User: What is the target?

Reply: It is a DUF6894 domain-containing protein from Devosia, possibly just one domain of it. The binder is an 85-residue minibinder.

User: Here are the starting sequences.

Target: MGRYYFNVRRDETVFEDRTGIVLPGMVEAWEWAVKDALTLLREGSIDGARHHYWIEVCDDEHRAVVAFPIDRVTVQ

Binder: NEEGEEEEVRIEEIEYLPDGRVVASTHVAFTYRDKNGKIKVVEFIYRVWLSKEEAEKMSEEEIKKKAIEEAKEFAELLREILKKQ

In silico complex, binder last:
Amino acid sequence: MGRYYFNVRRDETVFEDRTGIVLPGMVEAWEWAVKDALTLLREGSIDGARHHYWIEVCDDEHRAVVAFPIDRVTVQ
Amino acid sequence: NEEGEEEEVRIEEIEYLPDGRVVASTHVAFTYRDKNGKIKVVEFIYRVWLSKEEAEKMSEEEIKKKAIEEAKEFAELLREILKKQ
């Protein structure tokens, strides 16, 4: 059980999640991050042709433990 | 390893921070077969953070080994969860 933060990185710029959410562990944090990525893709605000977008999952010490490209949230 | 399921886990970077902490980043990519039989691909960077005290007790080879083992453990947990979706 811990608080996880879901930052969005666009190239070298980080848009910080200052609220976070309490989750049981990293698997649940991963699932939450995937949901965030899908929401961002659905909203059409992601310009993958011009930028590299990542979700960074951070622990309560604000250390990025898992990161993935938003457009790699694959549904193949 | 199952037939048709693949996994790649390799060290991408080991960063020695000014404050003495070490961050070992592992590139993870794996495939899995979902409930409907379709092959899916998951790819991410997994980071192991070591405090100054922890890092001082470990060789770089030991750090790499720890990072790979933890990344593989996390990937296995994810694969099992994702197969049920």

Where do they meet?

Reply: The binder's third strand pairs with the target strand around Val65 to Ala67, while its second helix lies against the target helix bearing Met26, Val27, Trp30 and Glu31. All structures and binding changes here come from computation, not measurement. Each mutant is compared with the incumbent, the best design so far.

User: What happens with binder Tyr46 to Val?

Reply: It is expected to hurt greatly. The tyrosine rests against target Val65 and Val66, and with valine no reliable complex is predicted. The small, branched side chain probably cannot fill the space the ring leaves.

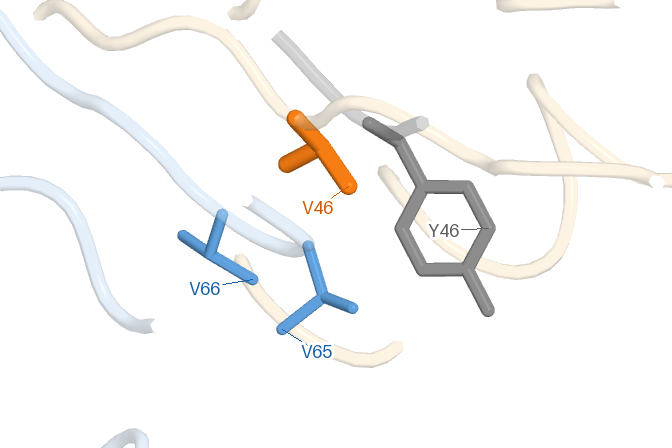
Tyr46 to Val near target Val65 and Val66, with the old side chain gray, the new one orange and target residues blue. Here and below, any dashes link polar atoms that lie close in one sampled model; the text goes by what most predictions agree on, which may be fewer bonds.

User: And Glu43 to Asp with Ile45 to Leu?

Reply: The calculation disfavors the pair. Asp43 keeps the salt bridge to target Arg72, and Leu45 retains both the contact with target Trp54 and the backbone hydrogen bond to Ala67. Binder Gln85 loses its hydrogen bond to target Glu31, but neither substitution can be singled out from this mutant.

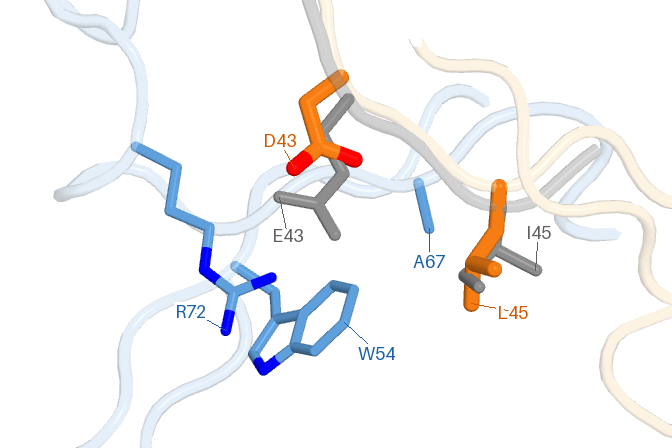
Glu43 to Asp and Ile45 to Leu, with target Trp54, Ala67 and Arg72.

User: What about Tyr46 to Trp?

Reply: The predicted effect is about neutral. The larger ring keeps target Val66 and trades Val65 for Met26. Binder Glu43 gains target Pro69, while binder Val42, Phe74 and Gln85 each give up a contact. This hydrophobic patch seems to accept another aromatic, so Tyr46 stays without a clear challenger.

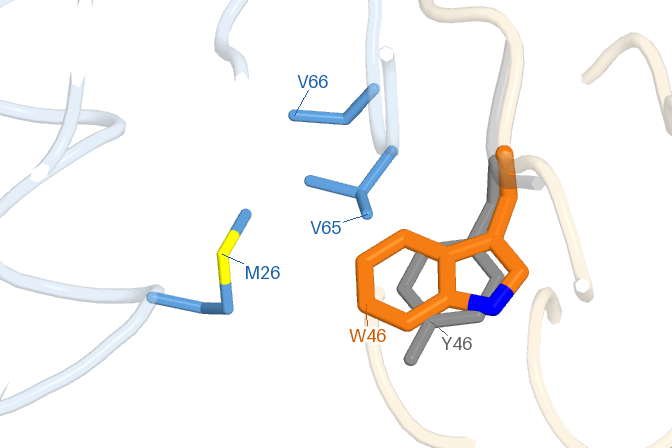
Tyr46 to Trp beside target Met26, Val65 and Val66.

User: Lys40 to Gln together with Tyr46 to Asn?

Reply: That is expected to hurt. Lys40 lies against target Gln76, whereas glutamine only grazes Thr74 and Val75. Asn46 merely brushes target Val65 and Val66, and binder Phe74 loses Val66 too. A small polar amide plausibly covers those valines poorly, though either substitution could contribute.

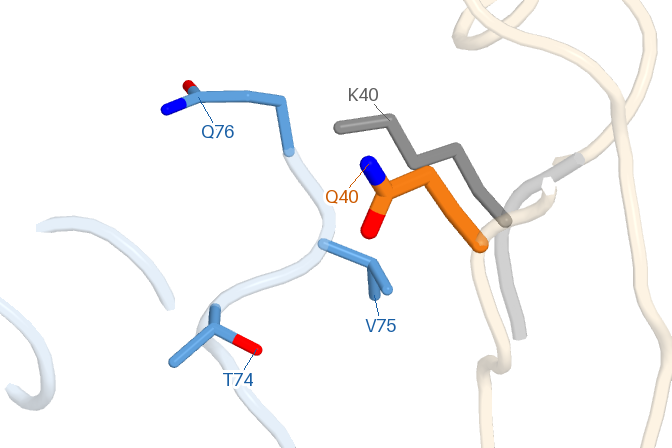
Lys40 to Gln, with target Thr74, Val75 and Gln76.

User: In the binder's helix, what does Phe74 to Ile do?

Reply: The predicted effect is strongly negative. Phenylalanine spans target Met26, Val27 and Val66, linking the helix and strand sides of the site. With isoleucine the docking becomes uncertain, suggesting that hydrophobicity cannot replace the ring's reach and shape.

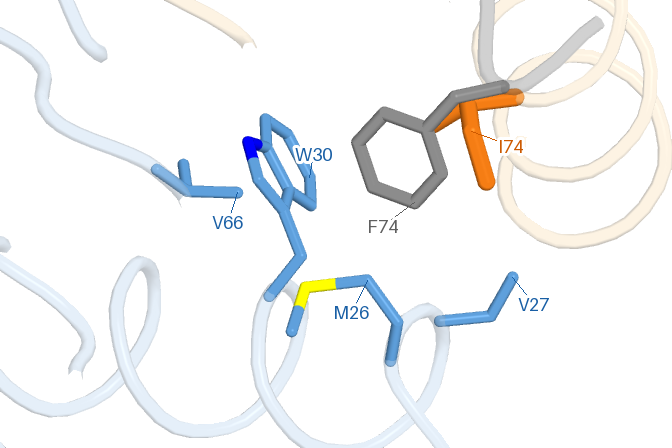
Phe74 to Ile among target Met26, Val27, Trp30 and Val66.

User: And Phe44 to Trp?

Reply: It is heavily disfavored by the calculation. Phe44 sits against target Val66, and tryptophan leaves no dependable binding arrangement. The double ring may be too bulky here.

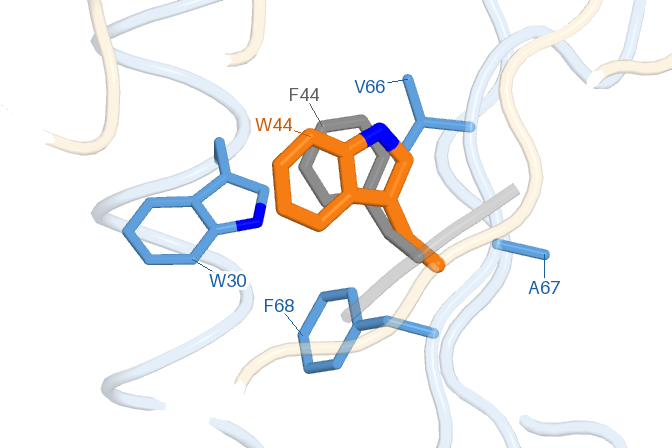
Phe44 to Trp near target Trp30, Val66, Ala67 and Phe68.

User: How does Leu78 to His fare?

Reply: It is expected to hurt badly. Histidine touches target Val27 and Trp30 just as leucine does, although binder Gln85 loses its bond to target Glu31. The contacts hardly explain so large an effect, but a polar, rigid ring may fit this greasy surface poorly.

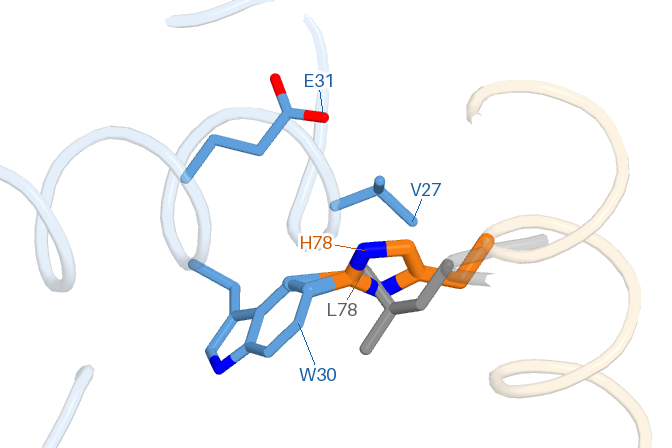
Leu78 to His with target Val27, Trp30 and Glu31.

User: What about Glu43 to Asp alone?

Reply: The predicted effect is negative. The salt bridge to target Arg72 survives, so the contacts do not explain it. Aspartate generally suits strands less well than glutamate, which may matter. This substitution could also account for the earlier result with Leu45.

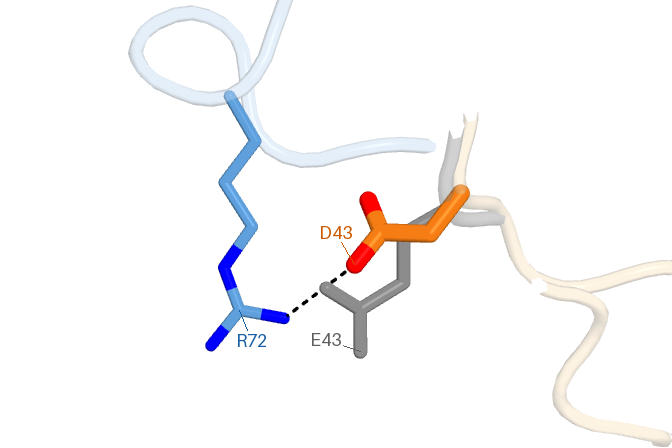
Glu43 to Asp facing target Arg72.

User: At the binder's end, Gln85 to Trp?

Reply: The calculation disfavors it. A hydrogen bond to target Glu31 gives way to a ring lying against Glu31 and Val34, and binder Phe44 gains target Phe68. The added contact apparently does not repay replacing a polar partner beside the carboxylate.

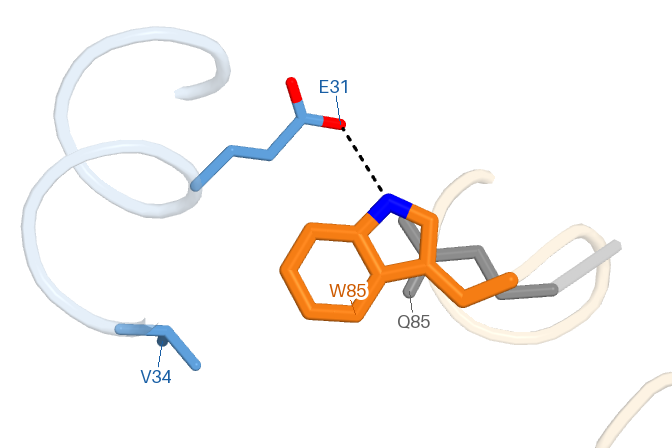
Gln85 to Trp near target Glu31 and Val34.

User: And Glu43 to Gly?

Reply: Little change is predicted, and the incumbent stays. The salt bridge to target Arg72 disappears, and glycine only skims Phe68. The bridge therefore looks dispensable. Since glycine is also a poor strand former, strand preference alone cannot explain aspartate's penalty.

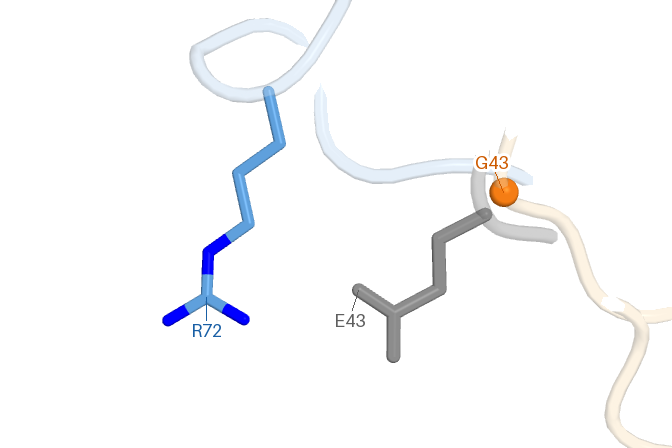
Glu43 to Gly, with target Arg72.

User: What of Lys38 to Glu with Phe74 to Lys?

Reply: Together they are expected to hurt. Position 38 loses a faint touch on target Gln76. Lys74 meets target Trp30 instead of Met26, Val27 and Val66, and nearby contacts reshuffle, with binder Phe44 moving from Val66 to Phe68. Swapping the ring for a charge is the likelier cause, but it is not isolated.

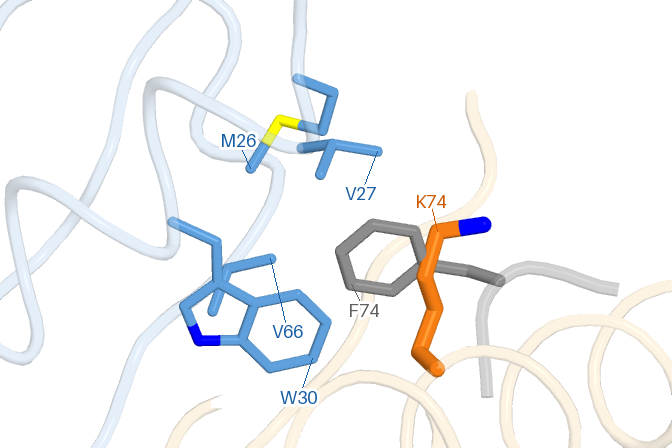
Phe74 to Lys among target Met26, Val27, Trp30 and Val66.

User: Leu78 to Phe with Gln85 to Arg?

Reply: The predicted effect is very negative. Leucine's contacts with target Val27 and Trp30 and glutamine's bond to Glu31 give way to a complex too uncertain to interpret. Arginine could in principle pair with Glu31, but its own effect cannot be read here.

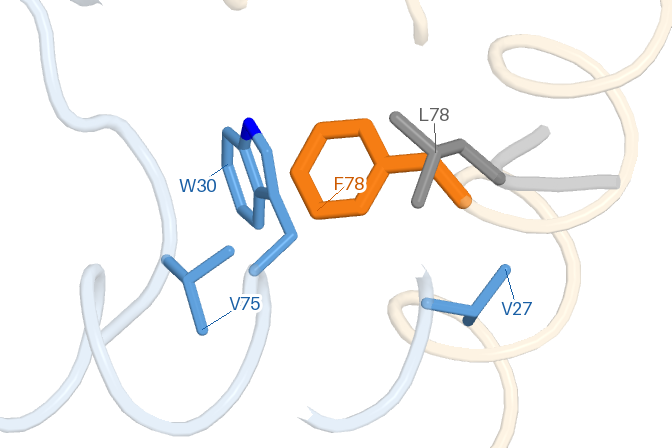
Leu78 to Phe with target Val27, Trp30 and Val75.

User: And Phe74 to Val?

Reply: The calculation strongly disfavors it. As with isoleucine, no trustworthy complex emerges. Valine is presumably too short to span target Met26, Val27 and Val66.

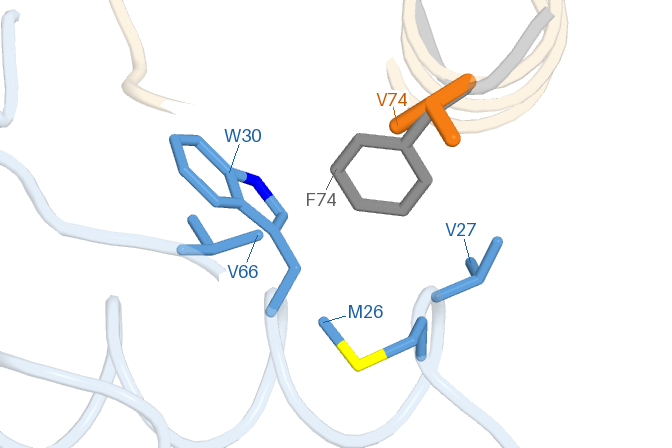
Phe74 to Val, laid onto the earlier design's pose, with target Met26, Val27, Trp30 and Val66.

User: What does Leu78 to Phe do by itself?

Reply: It is expected to hurt severely. The binder's placement becomes uncertain even without Arg85. Leucine's shape seems to suit the space by target Val27 and Trp30 better than a flat ring does.

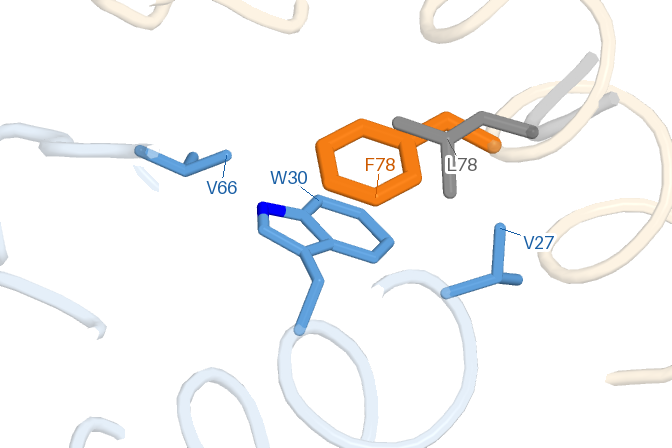
Leu78 to Phe near target Val27, Trp30 and Val66.

User: On the strand, Arg47 to Leu?

Reply: The predicted effect is positive, and this mutant becomes the incumbent. Leucine keeps arginine's contacts with target Ala64 and Val65, including the backbone hydrogen bond to Val65, and adds Val66. Binder Phe44 gains target Phe68, while binder Phe74 loses Val66. A nonpolar side chain probably matches this stretch better than a charged one, especially with target Arg63 nearby.

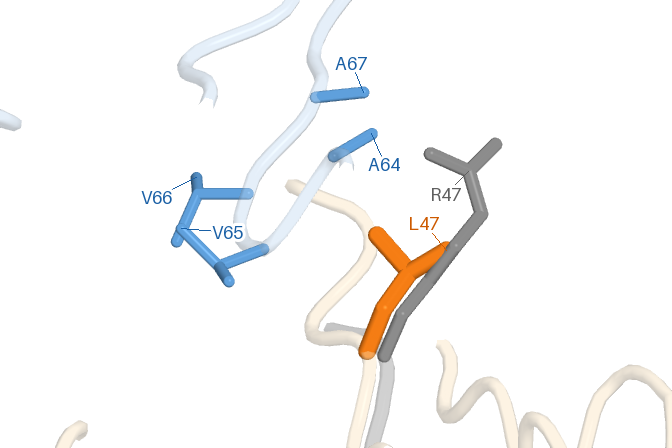
Arg47 to Leu along target Ala64, Val65, Val66 and Ala67.

User: With Leu47 in place, what about Leu77 to Lys and Ile81 to Val?

Reply: The calculation favors the pair, and both join the incumbent. Each position touches target Val27 before and after, so the contacts offer no explanation. Lysine might complement nearby target Glu31, but no salt bridge is seen, and neither substitution can take the credit alone.

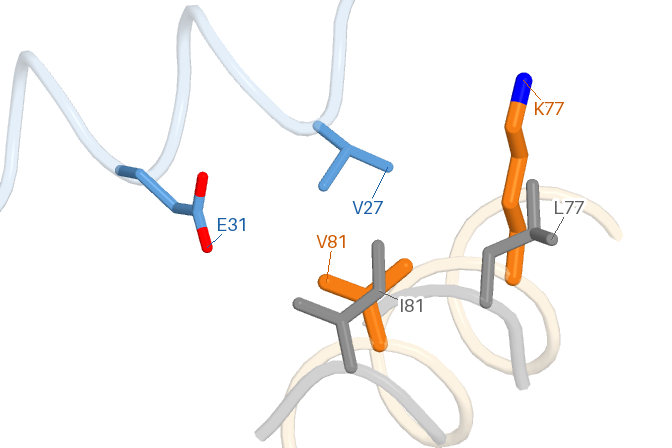
Leu77 to Lys and Ile81 to Val, with target Val27 and Glu31.

User: Tyr46 to Phe with Lys83 to Arg?

Reply: The predicted effect is roughly nil, so neither is carried forward. Phe46 keeps target Val66 and adds Met26, while position 83 stays clear of the target either way. Alongside the tryptophan result, this suggests that the ring at 46 matters more than its hydroxyl.

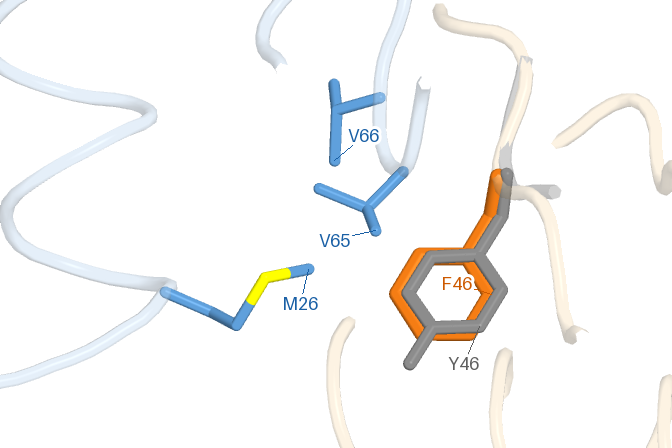
Tyr46 to Phe beside target Met26, Val65 and Val66.

User: How does Leu78 to Phe fare in this incumbent?

Reply: It is disfavored by the calculation, though less sharply than before. Leucine here touches target Trp30, and phenylalanine adds Met26 and Val27. However, binder Phe74 shifts from Val27 to Val66, and binder Leu82 loses Trp30. The ring seems to gain contact by displacing its neighbors.

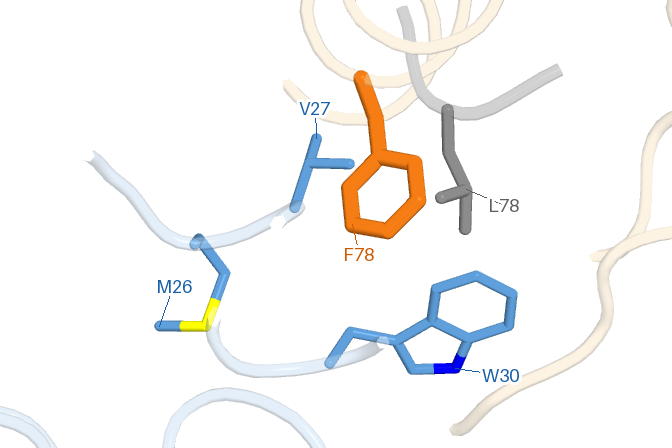
Leu78 to Phe with target Met26, Val27 and Trp30.

User: And Glu43 to Asp with Phe74 to Lys?

Reply: That is expected to hurt considerably. Asp43 lies against target Arg72 and keeps the salt bridge. Lys74 retains target Met26 but loses Val27, while binder Tyr46 moves from Val66 to Met26 and binder Phe44 gains Trp30. Both substitutions appear in earlier disfavored mutants, so both may contribute.

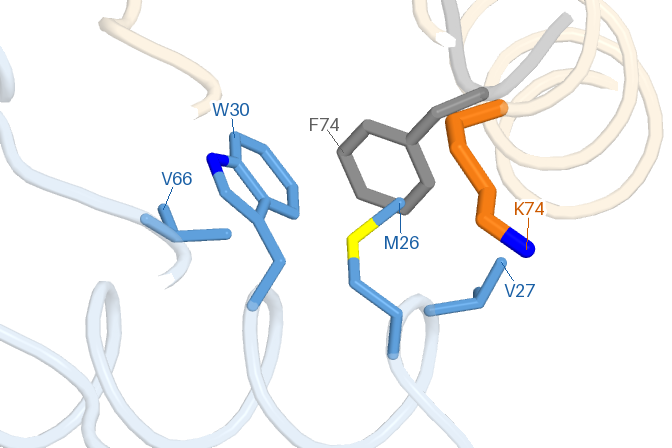
Phe74 to Lys near target Met26, Val27, Trp30 and Val66.

User: Which design comes out best overall?

Reply: It carries Arg47 to Leu, Leu77 to Lys and Ile81 to Val. The calculation favors it strongly over the start and predicts its interface with confidence.

Final binder: NEEGEEEEVRIEEIEYLPDGRVVASTHVAFTYRDKNGKIKVVEFIYLVWLSKEEAEKMSEEEIKKKAIEEAKEFAEKLREVLKKQ

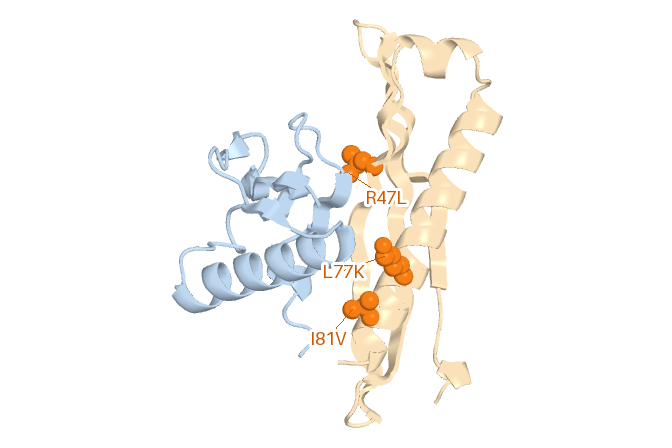
The final complex, with the target pale blue, the binder pale orange and side chains that differ from the start as orange spheres.

User: So what does this target want from a binder?

Reply: The predictions favor a paired strand beside a closely fitted hydrophobic helix face. Binder positions 45 and 47 make backbone hydrogen bonds to target Ala67 and Val65, with Ile45 against Trp54 and binder Trp49 against Arg63. Around target Val66, the preferred binder side chains are phenylalanine at 44, an aromatic at 46 and nonpolar leucine at 47.

On the helix, the predictions favor Phe74 against target Met26 and Val27, and Leu78 against Trp30. Binder Lys77 and Val81 are favored as a pair by target Val27, and Gln85 supplies a polar partner for Glu31. The salt bridge from binder Glu43 appears optional.

The binder changes they argue against are small side chains at 46, branched or charged replacements at 74, rings at 78, tryptophan at 44 or 85, and aspartate at 43. Fit seems to matter more here than added contact.